Side-chain swaps in an antibody against an acyl carrier protein

The site on this acyl carrier protein from Bacteroidota poses a mixed chemical problem. Along a helix and its neighbouring loops, acidic side chains lie close to greasy ones, and covering a carboxylate costs it the water that stabilizes it. The binder is an antibody Fv. All structures and outcomes here come from computer prediction, and no binding has been measured.

Target sequence: MNEEKLIEIVIEILKNAKKQIPANISMNMDLRNDLGLDSFNLAEMTVRIEDITGIDVFEAGVISTLQDAINRLK

Starting binder: VH: QVQLVQSGSELKKPGASVRISCKASGYTSTLSFMNWVRQAPGQGLEWMGWIRISTGKPTYAQAFTGRFVFSLDTSVNTAYLQINSLEAGDTAVYYCARLDFSSRGALAYWGQGTLVTVSS VL: QSALTQPPSASGSPGQSVTISCTGTSSNIGGDFYVSWYQQHPGSAPKLIIYEDSKRPSGVPDRFSGSKSGNTASLTVSGLQAEDEADYYCSSFTDSIRIVFGGGTKLTVL

Computed backbone of the complex, before any changes:
């Protein structure tokens, strides 16, 4: 899983939820406050990441940004 | 559309095992879960857990982490619920129900239910 | 036993409105998790009637409406008809990414 694929996952989640998609998604954006992901969207993101990687990025605690998620996948 | 067809009713004795099938037909998305829901006679719905269709990874509700086993046979688009060491309290209708995260996380598709009766 | 609390029964006359409550906690309904409602007639499987708190699937009449505030979700059935006599269940996701159901409400149409 790389940054590009994680951004694709976020874009797909936002599309399916009929939410605004930021023109430029950066890895330091806050998942809730900048990307607008609600609790269900974060659950979906967790499932999609685990499906690809086998890793639950929220298992060790709360993450706030896409960079936090990538750091747990290394 | 997705249709879920379950195996027929079962009459079992305590201590036996049973395996209920749930065959899916129609469109399947990659973010689908087959849920199992129990309803004892005259009682409400109980979520037993789910199995991830793409990976076969089961998740069980805490009350169902022992004698209950979820599995898949993807070659025939069928999910299974196995109940081991049956007890009289396992008498219930068992439903399969499909959840799809990309379709907003609701249980939109239900099987017709399978009655399991456990009596001596 | 149920993580979500519903009244065990509700009733109304044809043409009236009835509201069924579903109360949870900050770990489910109050945590911004989606609520769904299911209708079950005797001998039949449950049928989805409300998802995402207030949305109706295709084919569900607009006399069924859902709302959510704080820890409580509500299902309102307006223009009550005889066929609305059924059991109604709410459900929610939880903060551990599981599903919980309410205990169910038997709606009687008098």
């Amino acid at each position: 899983m790389n940054e590009e694929k994680l951004i694709e996952i976020v874009i797909e989640i936002l599309k399916n939820a009929k939410k605004q998609i930021p023109a430029n998604i950066s890895m330091n954006m806050d998942l809730r406050n900048d990307l607008g992901l609600d609790s269900f969207n974060l659950a979906e993101m967790t499932v999609r990441i685990e499906d690809i990687t086998g890793i639950d990025v929220f298992e060790a605690g709360v993450i706030s940004t896409l960079q936090d998620a990538i750091n747990r996948l290394k | 559309q997705v249709q879920l067809v379950q195996s027929g009713s079962e009459l079992k004795k305590p201590g036996a095992s049973v395996r209920i099938s749930c065959k899916a037909s129609g469109y399947t998305s990659t973010l689908s879960f087959m849920n199992w829901v129990r309803q004892a006679p005259g009682q409400g719905l109980e979520w037993m857990g789910w199995i991830r269709i793409s990976t076969g990874k089961p998740t069980y509700a805490q009350a169902f982490t022992g004698r209950f086993v979820f599995s898949l046979d993807t070659s025939v688009n069928t999910a299974y619920l196995q109940i081991n060491s049956l007890e009289a309290g396992d008498t219930a209708v068992y439903y399969c129900a499909r959840l799809d995260f990309s379709s907003r996380g609701a249980l939109a598709y239900w099987g017709q239910g399978t009655l399991v009766t456990v009596s001596s | 036993q149920s993580a979500l609390t519903q009244p065990p029964s509700a009733s109304g006359s044809p043409g009236q409105s009835v509201t069924i409550s579903c109360t949870g906690t900050s770990s489910n309904i109050g945590g911004d998790f989606y609520v769904s409602w299911y209708q079950q007639h005797p001998g039949s499987a449950p049928k989805l009637i409300i998802y995402e708190d207030s949305k109706r699937p295709s084919g569900v009449p607009d006399r069924f409406s859902g709302s959510k505030s704080g820890n409580t979700a509500s299902l309102t059935v307006s223009g009550l008809q005889a066929e609305d006599e059924a059991d109604y269940y709410c459900s929610s996701f939880t903060d551990s990414i599981r599903i919980v159901f309410g205990g169910g409400t038997k709606l009687t149409v008098l």

Numbering is sequential along each chain. Binder residues carry VH or VL, and unprefixed residues belong to the target. Each step is compared with the parent, the best design so far. The first parent is the starting Fv, which has no reliable modelled pose.

Step 1. Problem: Assume VL Y34→R + VL I97→R are introduced. Is binding predicted to drop? Solution: No, it is predicted to rise, and a defined pose appears. In CDR-L1, VL R34 forms a salt bridge with D38 and lies against F40. In CDR-L3, VL R97 pairs with D56, hydrogen-bonds to T46 and rests on A43 and F58. Arginine plausibly suits this surface by offering both a positive tip and a long aliphatic stem, though neither swap can be credited alone. This design becomes the parent.

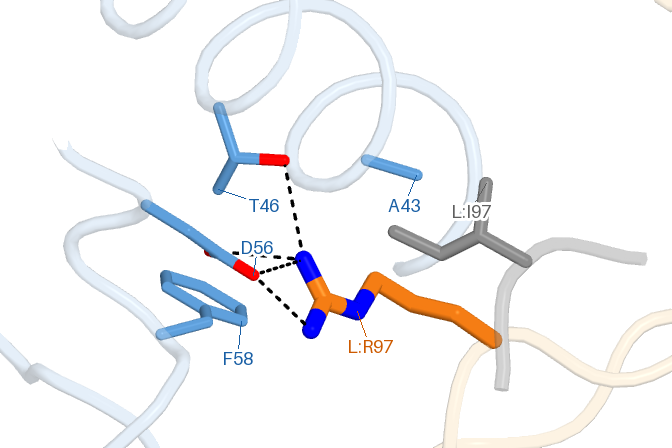
VL I97→R near A43, T46, D56 and F58, with the old side chain gray, the new one orange and target residues blue. Dashes in these pictures mark polar contacts in a single prediction; the text counts only contacts that most of the models share.

Step 2. Problem: Is VH G105→Y + VL R34→Y + VL R97→M tolerated without loss of predicted affinity? Solution: No, much of the predicted affinity is lost, and the pose becomes uncertain. The arginines that pair with D38 and D56 are gone, and a large ring replaces a CDR-H3 glycine that only grazes F40. Lost charge pairing is a likely cause, but crowding could contribute. The parent stays.

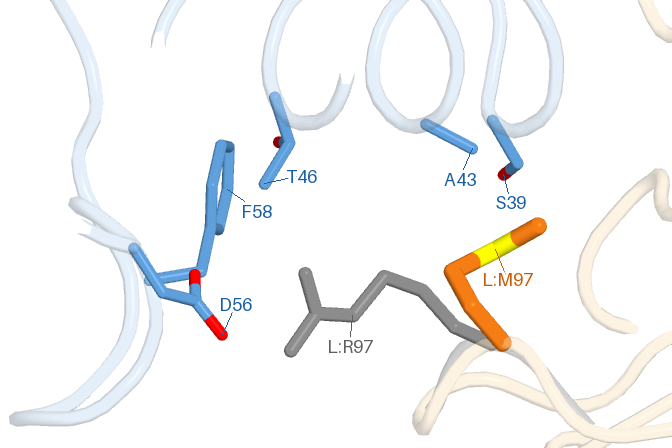
VL R97→M with target residues S39, A43, T46, D56 and F58.

Step 3. Problem: Could VH R52→I cost the binder some of its modelled grip? Solution: Yes, the predicted grip loosens. In CDR-H2, VH R52 leans on V47 and bridges to D51, whereas isoleucine makes no lasting contact. VH L31 also leaves E44, while VL D32 gains a hydrogen bond to the S39 backbone. The position seems to need a polar partner for D51. The swap is dropped.

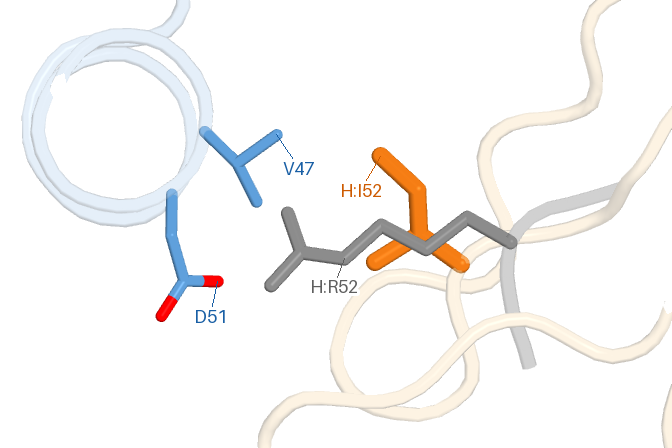
VH R52→I with target residues V47 and D51.

Step 4. Problem: Assume VH S54→R is introduced. Is binding predicted to drop? Solution: No, it is predicted to rise. This CDR-H2 serine has no stable hold on the target, but arginine reaches D51 and forms a salt bridge, and VH L31 settles against V47. Extra pairing with this acid probably explains the gain. The swap joins the parent.

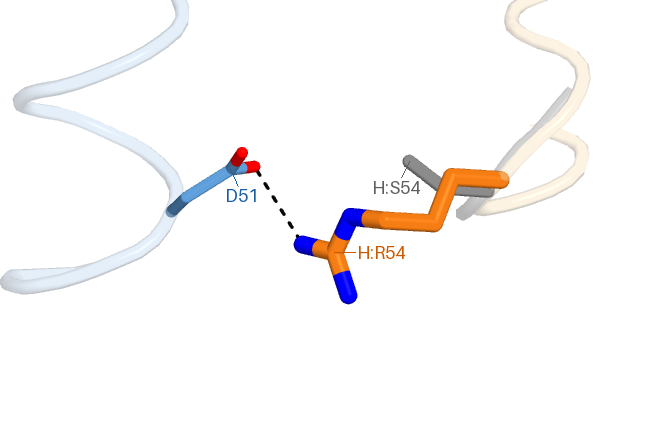
VH S54→R with target residue D51.

Step 5. Problem: Is VH F101→R tolerated without loss of predicted affinity? Solution: No, predicted affinity falls. The CDR-H3 phenylalanine covers F40, A43, E44 and V47 along the helix. Arginine instead touches N16 and pairs with E44, while coming close to the like charge of R48. A salt bridge here apparently cannot repay the lost hydrophobic cover and the added repulsion. The parent keeps its phenylalanine.

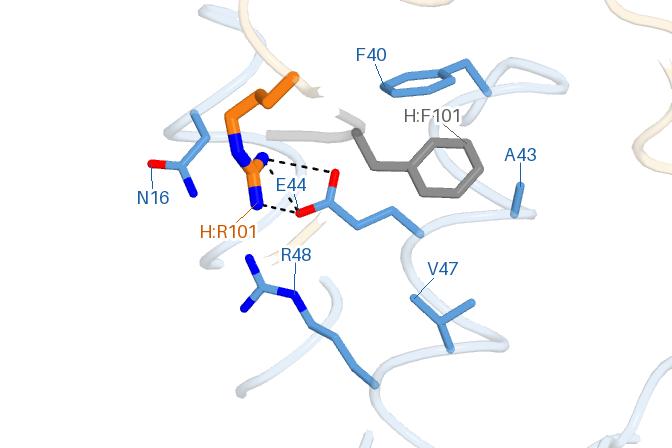
VH F101→R with target residues N16, F40, A43, E44, V47 and R48.

Step 6. Problem: Could VH D100→G cost the binder some of its modelled grip? Solution: Yes, the predicted grip loosens sharply, and no dependable pose remains. The aspartate merely brushes F40, so its target contacts do not explain the result. It may help hold CDR-H3 in shape. The parent is unchanged.

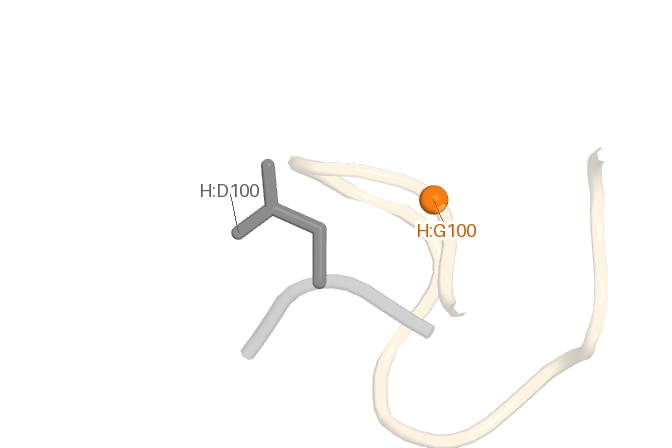
VH D100→G, with the variant laid onto the parent's pose and no target residue close enough to draw.

Step 7. Problem: Assume VH L99→I is introduced. Is binding predicted to drop? Solution: No, it is predicted to stay about level. Both isomers sit against F40 from CDR-H3, suggesting that the ring accepts either branching pattern. With no clear gain, the parent keeps leucine.

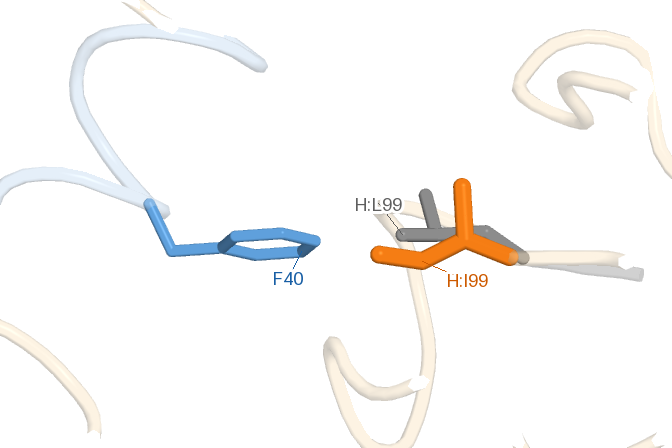
VH L99→I with target residue F40.

Step 8. Problem: Is VH F101→P tolerated without loss of predicted affinity? Solution: No, predicted affinity falls steeply. The ring's broad contact with the helix gives way to glancing touches on N16, A17 and F40, and the pose shifts. VH L31 leaves V47, VH R54 loses its bridge to D51, and VL R34 comes off F40. Together with step 5, this suggests that the phenylalanine anchors the interface, although proline may also distort the loop. The swap is discarded.

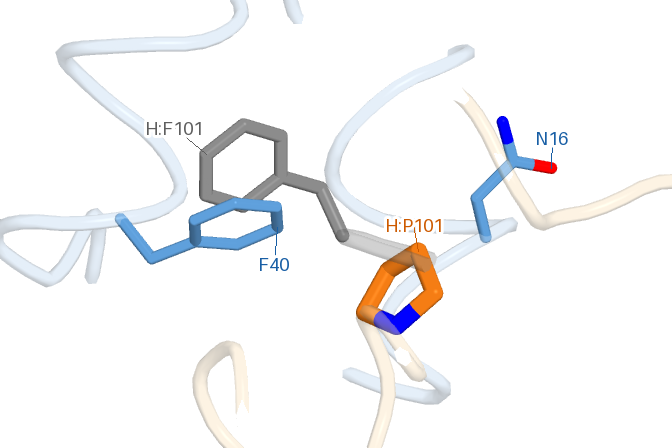
VH F101→P with target residues N16 and F40, the old binder laid onto the new pose.

Step 9. Problem: Could VH R52→K + VH G105→P cost the binder some of its modelled grip? Solution: Yes, the predicted grip loosens. Lysine keeps the salt bridge to D51, and proline meets F40 more fully than glycine does. However, VH R54 loses its own bridge to D51, and VL R34 loses contact with F40. These indirect losses may outweigh the new packing, but the blame cannot be assigned to one swap. Neither is kept.

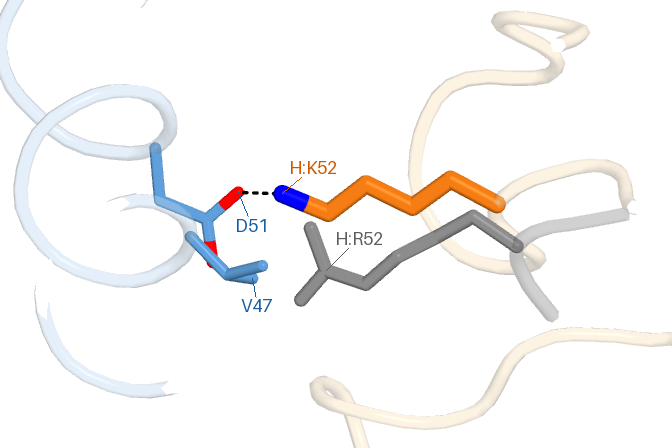
VH R52→K with target residues V47 and D51.

Step 10. Problem: Assume VL D32→Y is introduced. Is binding predicted to drop? Solution: No, it is predicted to rise. The CDR-L1 aspartate forms a salt bridge with the target's R32 but also presses against D38, another acid. Tyrosine lies against the target's R32, and its backbone hydrogen-bonds to that of S39. Removing a negative charge beside D38 may be worth more than the lost bridge. This design becomes the parent.

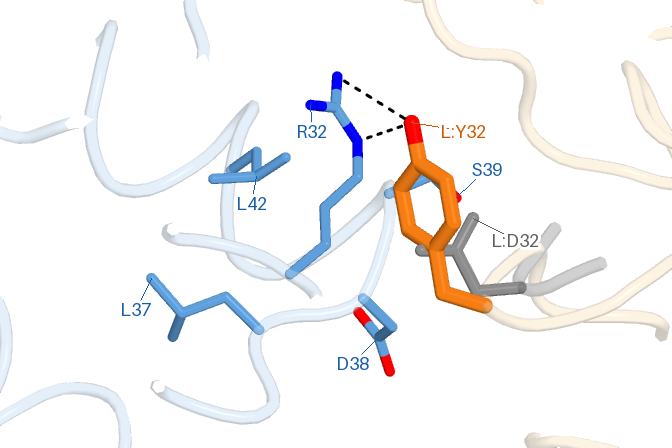
VL D32→Y with target residues R32, L37, D38, S39 and L42.

Step 11. Problem: Is VH F33→V + VH R52→N + VH T55→I tolerated without loss of predicted affinity? Solution: Yes, and predicted affinity even improves. In CDR-H1, valine only skims V47, which the phenylalanine covers in the parent. VH N52 replaces the salt bridge to D51 with hydrogen bonds to both E50 and D51, and VH I55 lies against E50, where threonine has no regular contact.

Nearby, VH R54 rests on D51, and VH K57 trades its bridge to E50 for packing against it and a hydrogen bond to the backbone of the target's G54. VH L31 leaves V47, and VL F93 loses packing against S39. CDR-H2 seems to fit the acidic end of the helix better, though this step cannot separate the swaps. All three are carried forward.

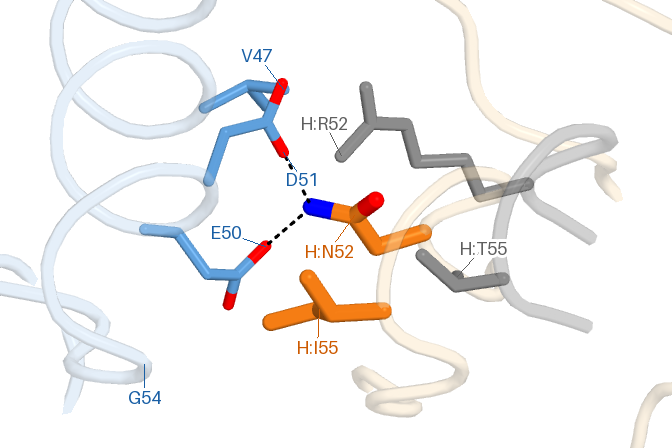
VH R52→N + VH T55→I with target residues V47, E50, D51 and G54.

Step 12. Problem: Could VL Y32→F cost the binder some of its modelled grip? Solution: No, the predicted grip stays much as before. Both rings contact the target's R32, D38 and S39. Phenylalanine also reaches L42 and shows a backbone hydrogen bond with S39, without clear benefit. The hydroxyl appears dispensable, and the parent remains as it is.

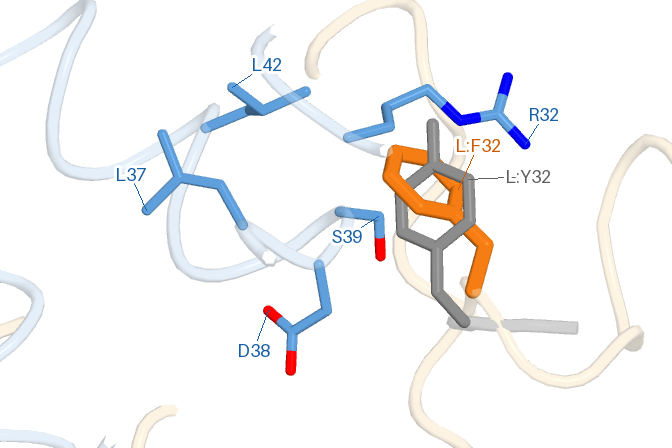
VL Y32→F with target residues R32, L37, D38, S39 and L42.

Step 13. Problem: Assume VH N52→R is introduced. Is binding predicted to drop? Solution: Yes, it is predicted to drop. Arginine turns the hydrogen bonds with E50 and D51 into salt bridges and touches V47. Meanwhile, VH K57 switches its bridge from E59 to E50, VL R97 loses packing against T46 and D56, and VL F93 regains S39. This isolated reversal favors asparagine in the present setting, perhaps because a compact polar group satisfies the acids without disturbing its neighbours. The parent keeps it.

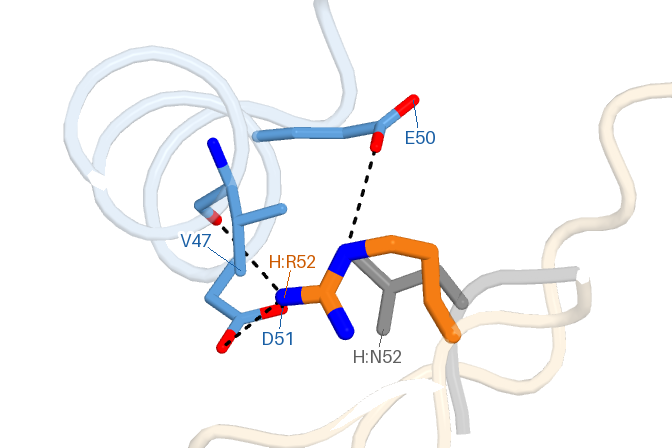
VH N52→R with target residues V47, E50 and D51.

Step 14. Problem: Is VH R54→S tolerated without loss of predicted affinity? Solution: Yes, predicted affinity is essentially unchanged. Serine scarcely reaches D51, and VH K57 gains a bridge to E50. In this parent, VH R54 only rests against D51, without the salt bridge seen in step 4, which may be why it is now expendable. The parent stands.

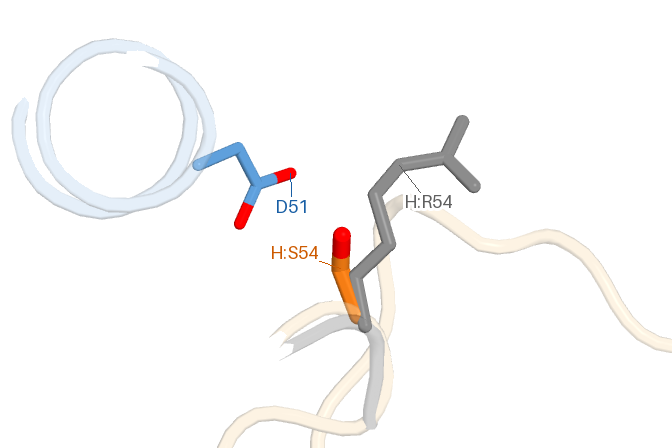
VH R54→S with target residue D51.

Step 15. Problem: Could VH R54→L + VH D100→L + VL F33→A cost the binder some of its modelled grip? Solution: Yes, the predicted grip weakens greatly, and the pose is no longer trustworthy. In the parent, VH R54 meets D51, VH D100 grazes F40, and VL F33 of CDR-L1 lies against S39. Step 6 makes the loss of the aspartate a strong suspect, but the other swaps may share the blame. None is kept.

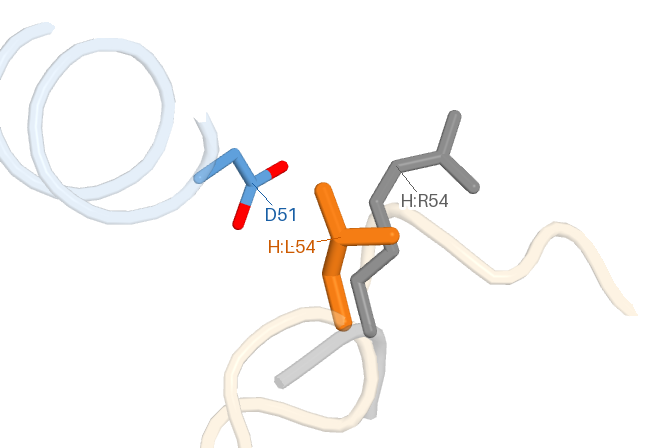
VH R54→L with target residue D51, the variant laid onto the parent's pose.

Step 16. Problem: Assume VH L31→S + VH R54→S + VL Y32→S are introduced. Is binding predicted to drop? Solution: No, it is predicted to stay roughly level. In CDR-H1, VH S31 exchanges leucine's contacts with E44 and R48 for a hydrogen bond to D51. VH S54 hardly meets D51, and VL S32 only brushes D38 and S39.

Elsewhere, VH V33 closes on V47, the VL G31 backbone hydrogen-bonds to S39, and VL F33 moves from S39 to D38. VH L99 loses packing against F40, as does VL R34 against D38. Gains and losses seem to balance, and a ring at VL position 32 is apparently not essential. The parent is retained.

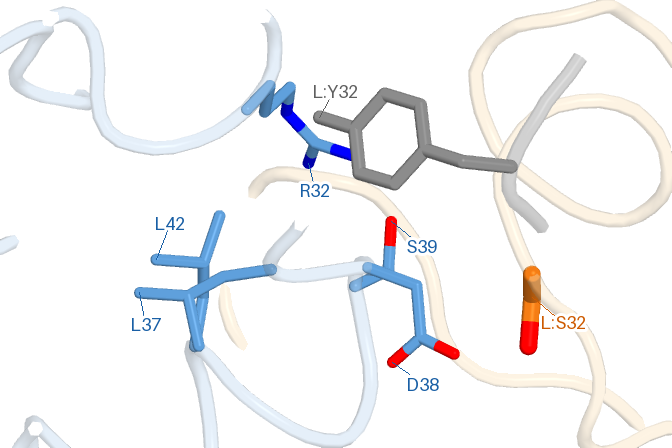
VL Y32→S with target residues R32, L37, D38, S39 and L42.

The best design overall is the one from step 11, carrying VH F33→V + VH R52→N + VH S54→R + VH T55→I + VL D32→Y + VL Y34→R + VL I97→R. It is predicted to bind far better than the starting Fv, and its interface is modelled with confidence.

Final binder: VH: QVQLVQSGSELKKPGASVRISCKASGYTSTLSVMNWVRQAPGQGLEWMGWINIRIGKPTYAQAFTGRFVFSLDTSVNTAYLQINSLEAGDTAVYYCARLDFSSRGALAYWGQGTLVTVSS VL: QSALTQPPSASGSPGQSVTISCTGTSSNIGGYFRVSWYQQHPGSAPKLIIYEDSKRPSGVPDRFSGSKSGNTASLTVSGLQAEDEADYYCSSFTDSRRIVFGGGTKLTVL

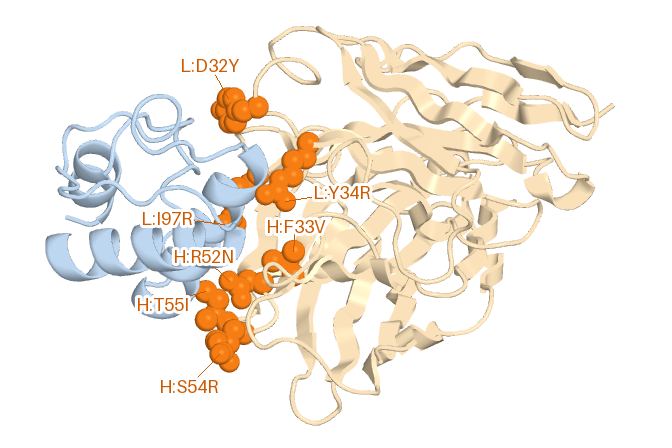
The whole final complex, with the target pale blue, the binder pale orange and side chains that differ from the start shown as orange spheres.

The predictions favor a hydrophobic centre with polar partners around it. The helix face at F40, A43 and V47 is best covered by the aromatic VH F101, supported at F40 by VL F93 and by leucine or isoleucine at VH position 99. Arginines at VL positions 34 and 97, tested only together, meet D38 on one side and E50 and D56 on the other. E50 and D51 suit the compact hydrogen bonding of VH N52, with VH I55 and VH K57 alongside. VL position 32 fares better uncharged than as aspartate, while VH positions 31 and 54 accept serine in this final setting.

The predictions argue against arginine or proline at VH position 101, isoleucine at VH position 52, and replacing VH D100 despite its slight contact. They also warn against adding positive charge indiscriminately: even on this acidic target, a new salt bridge can accompany weaker predicted binding when it displaces good packing.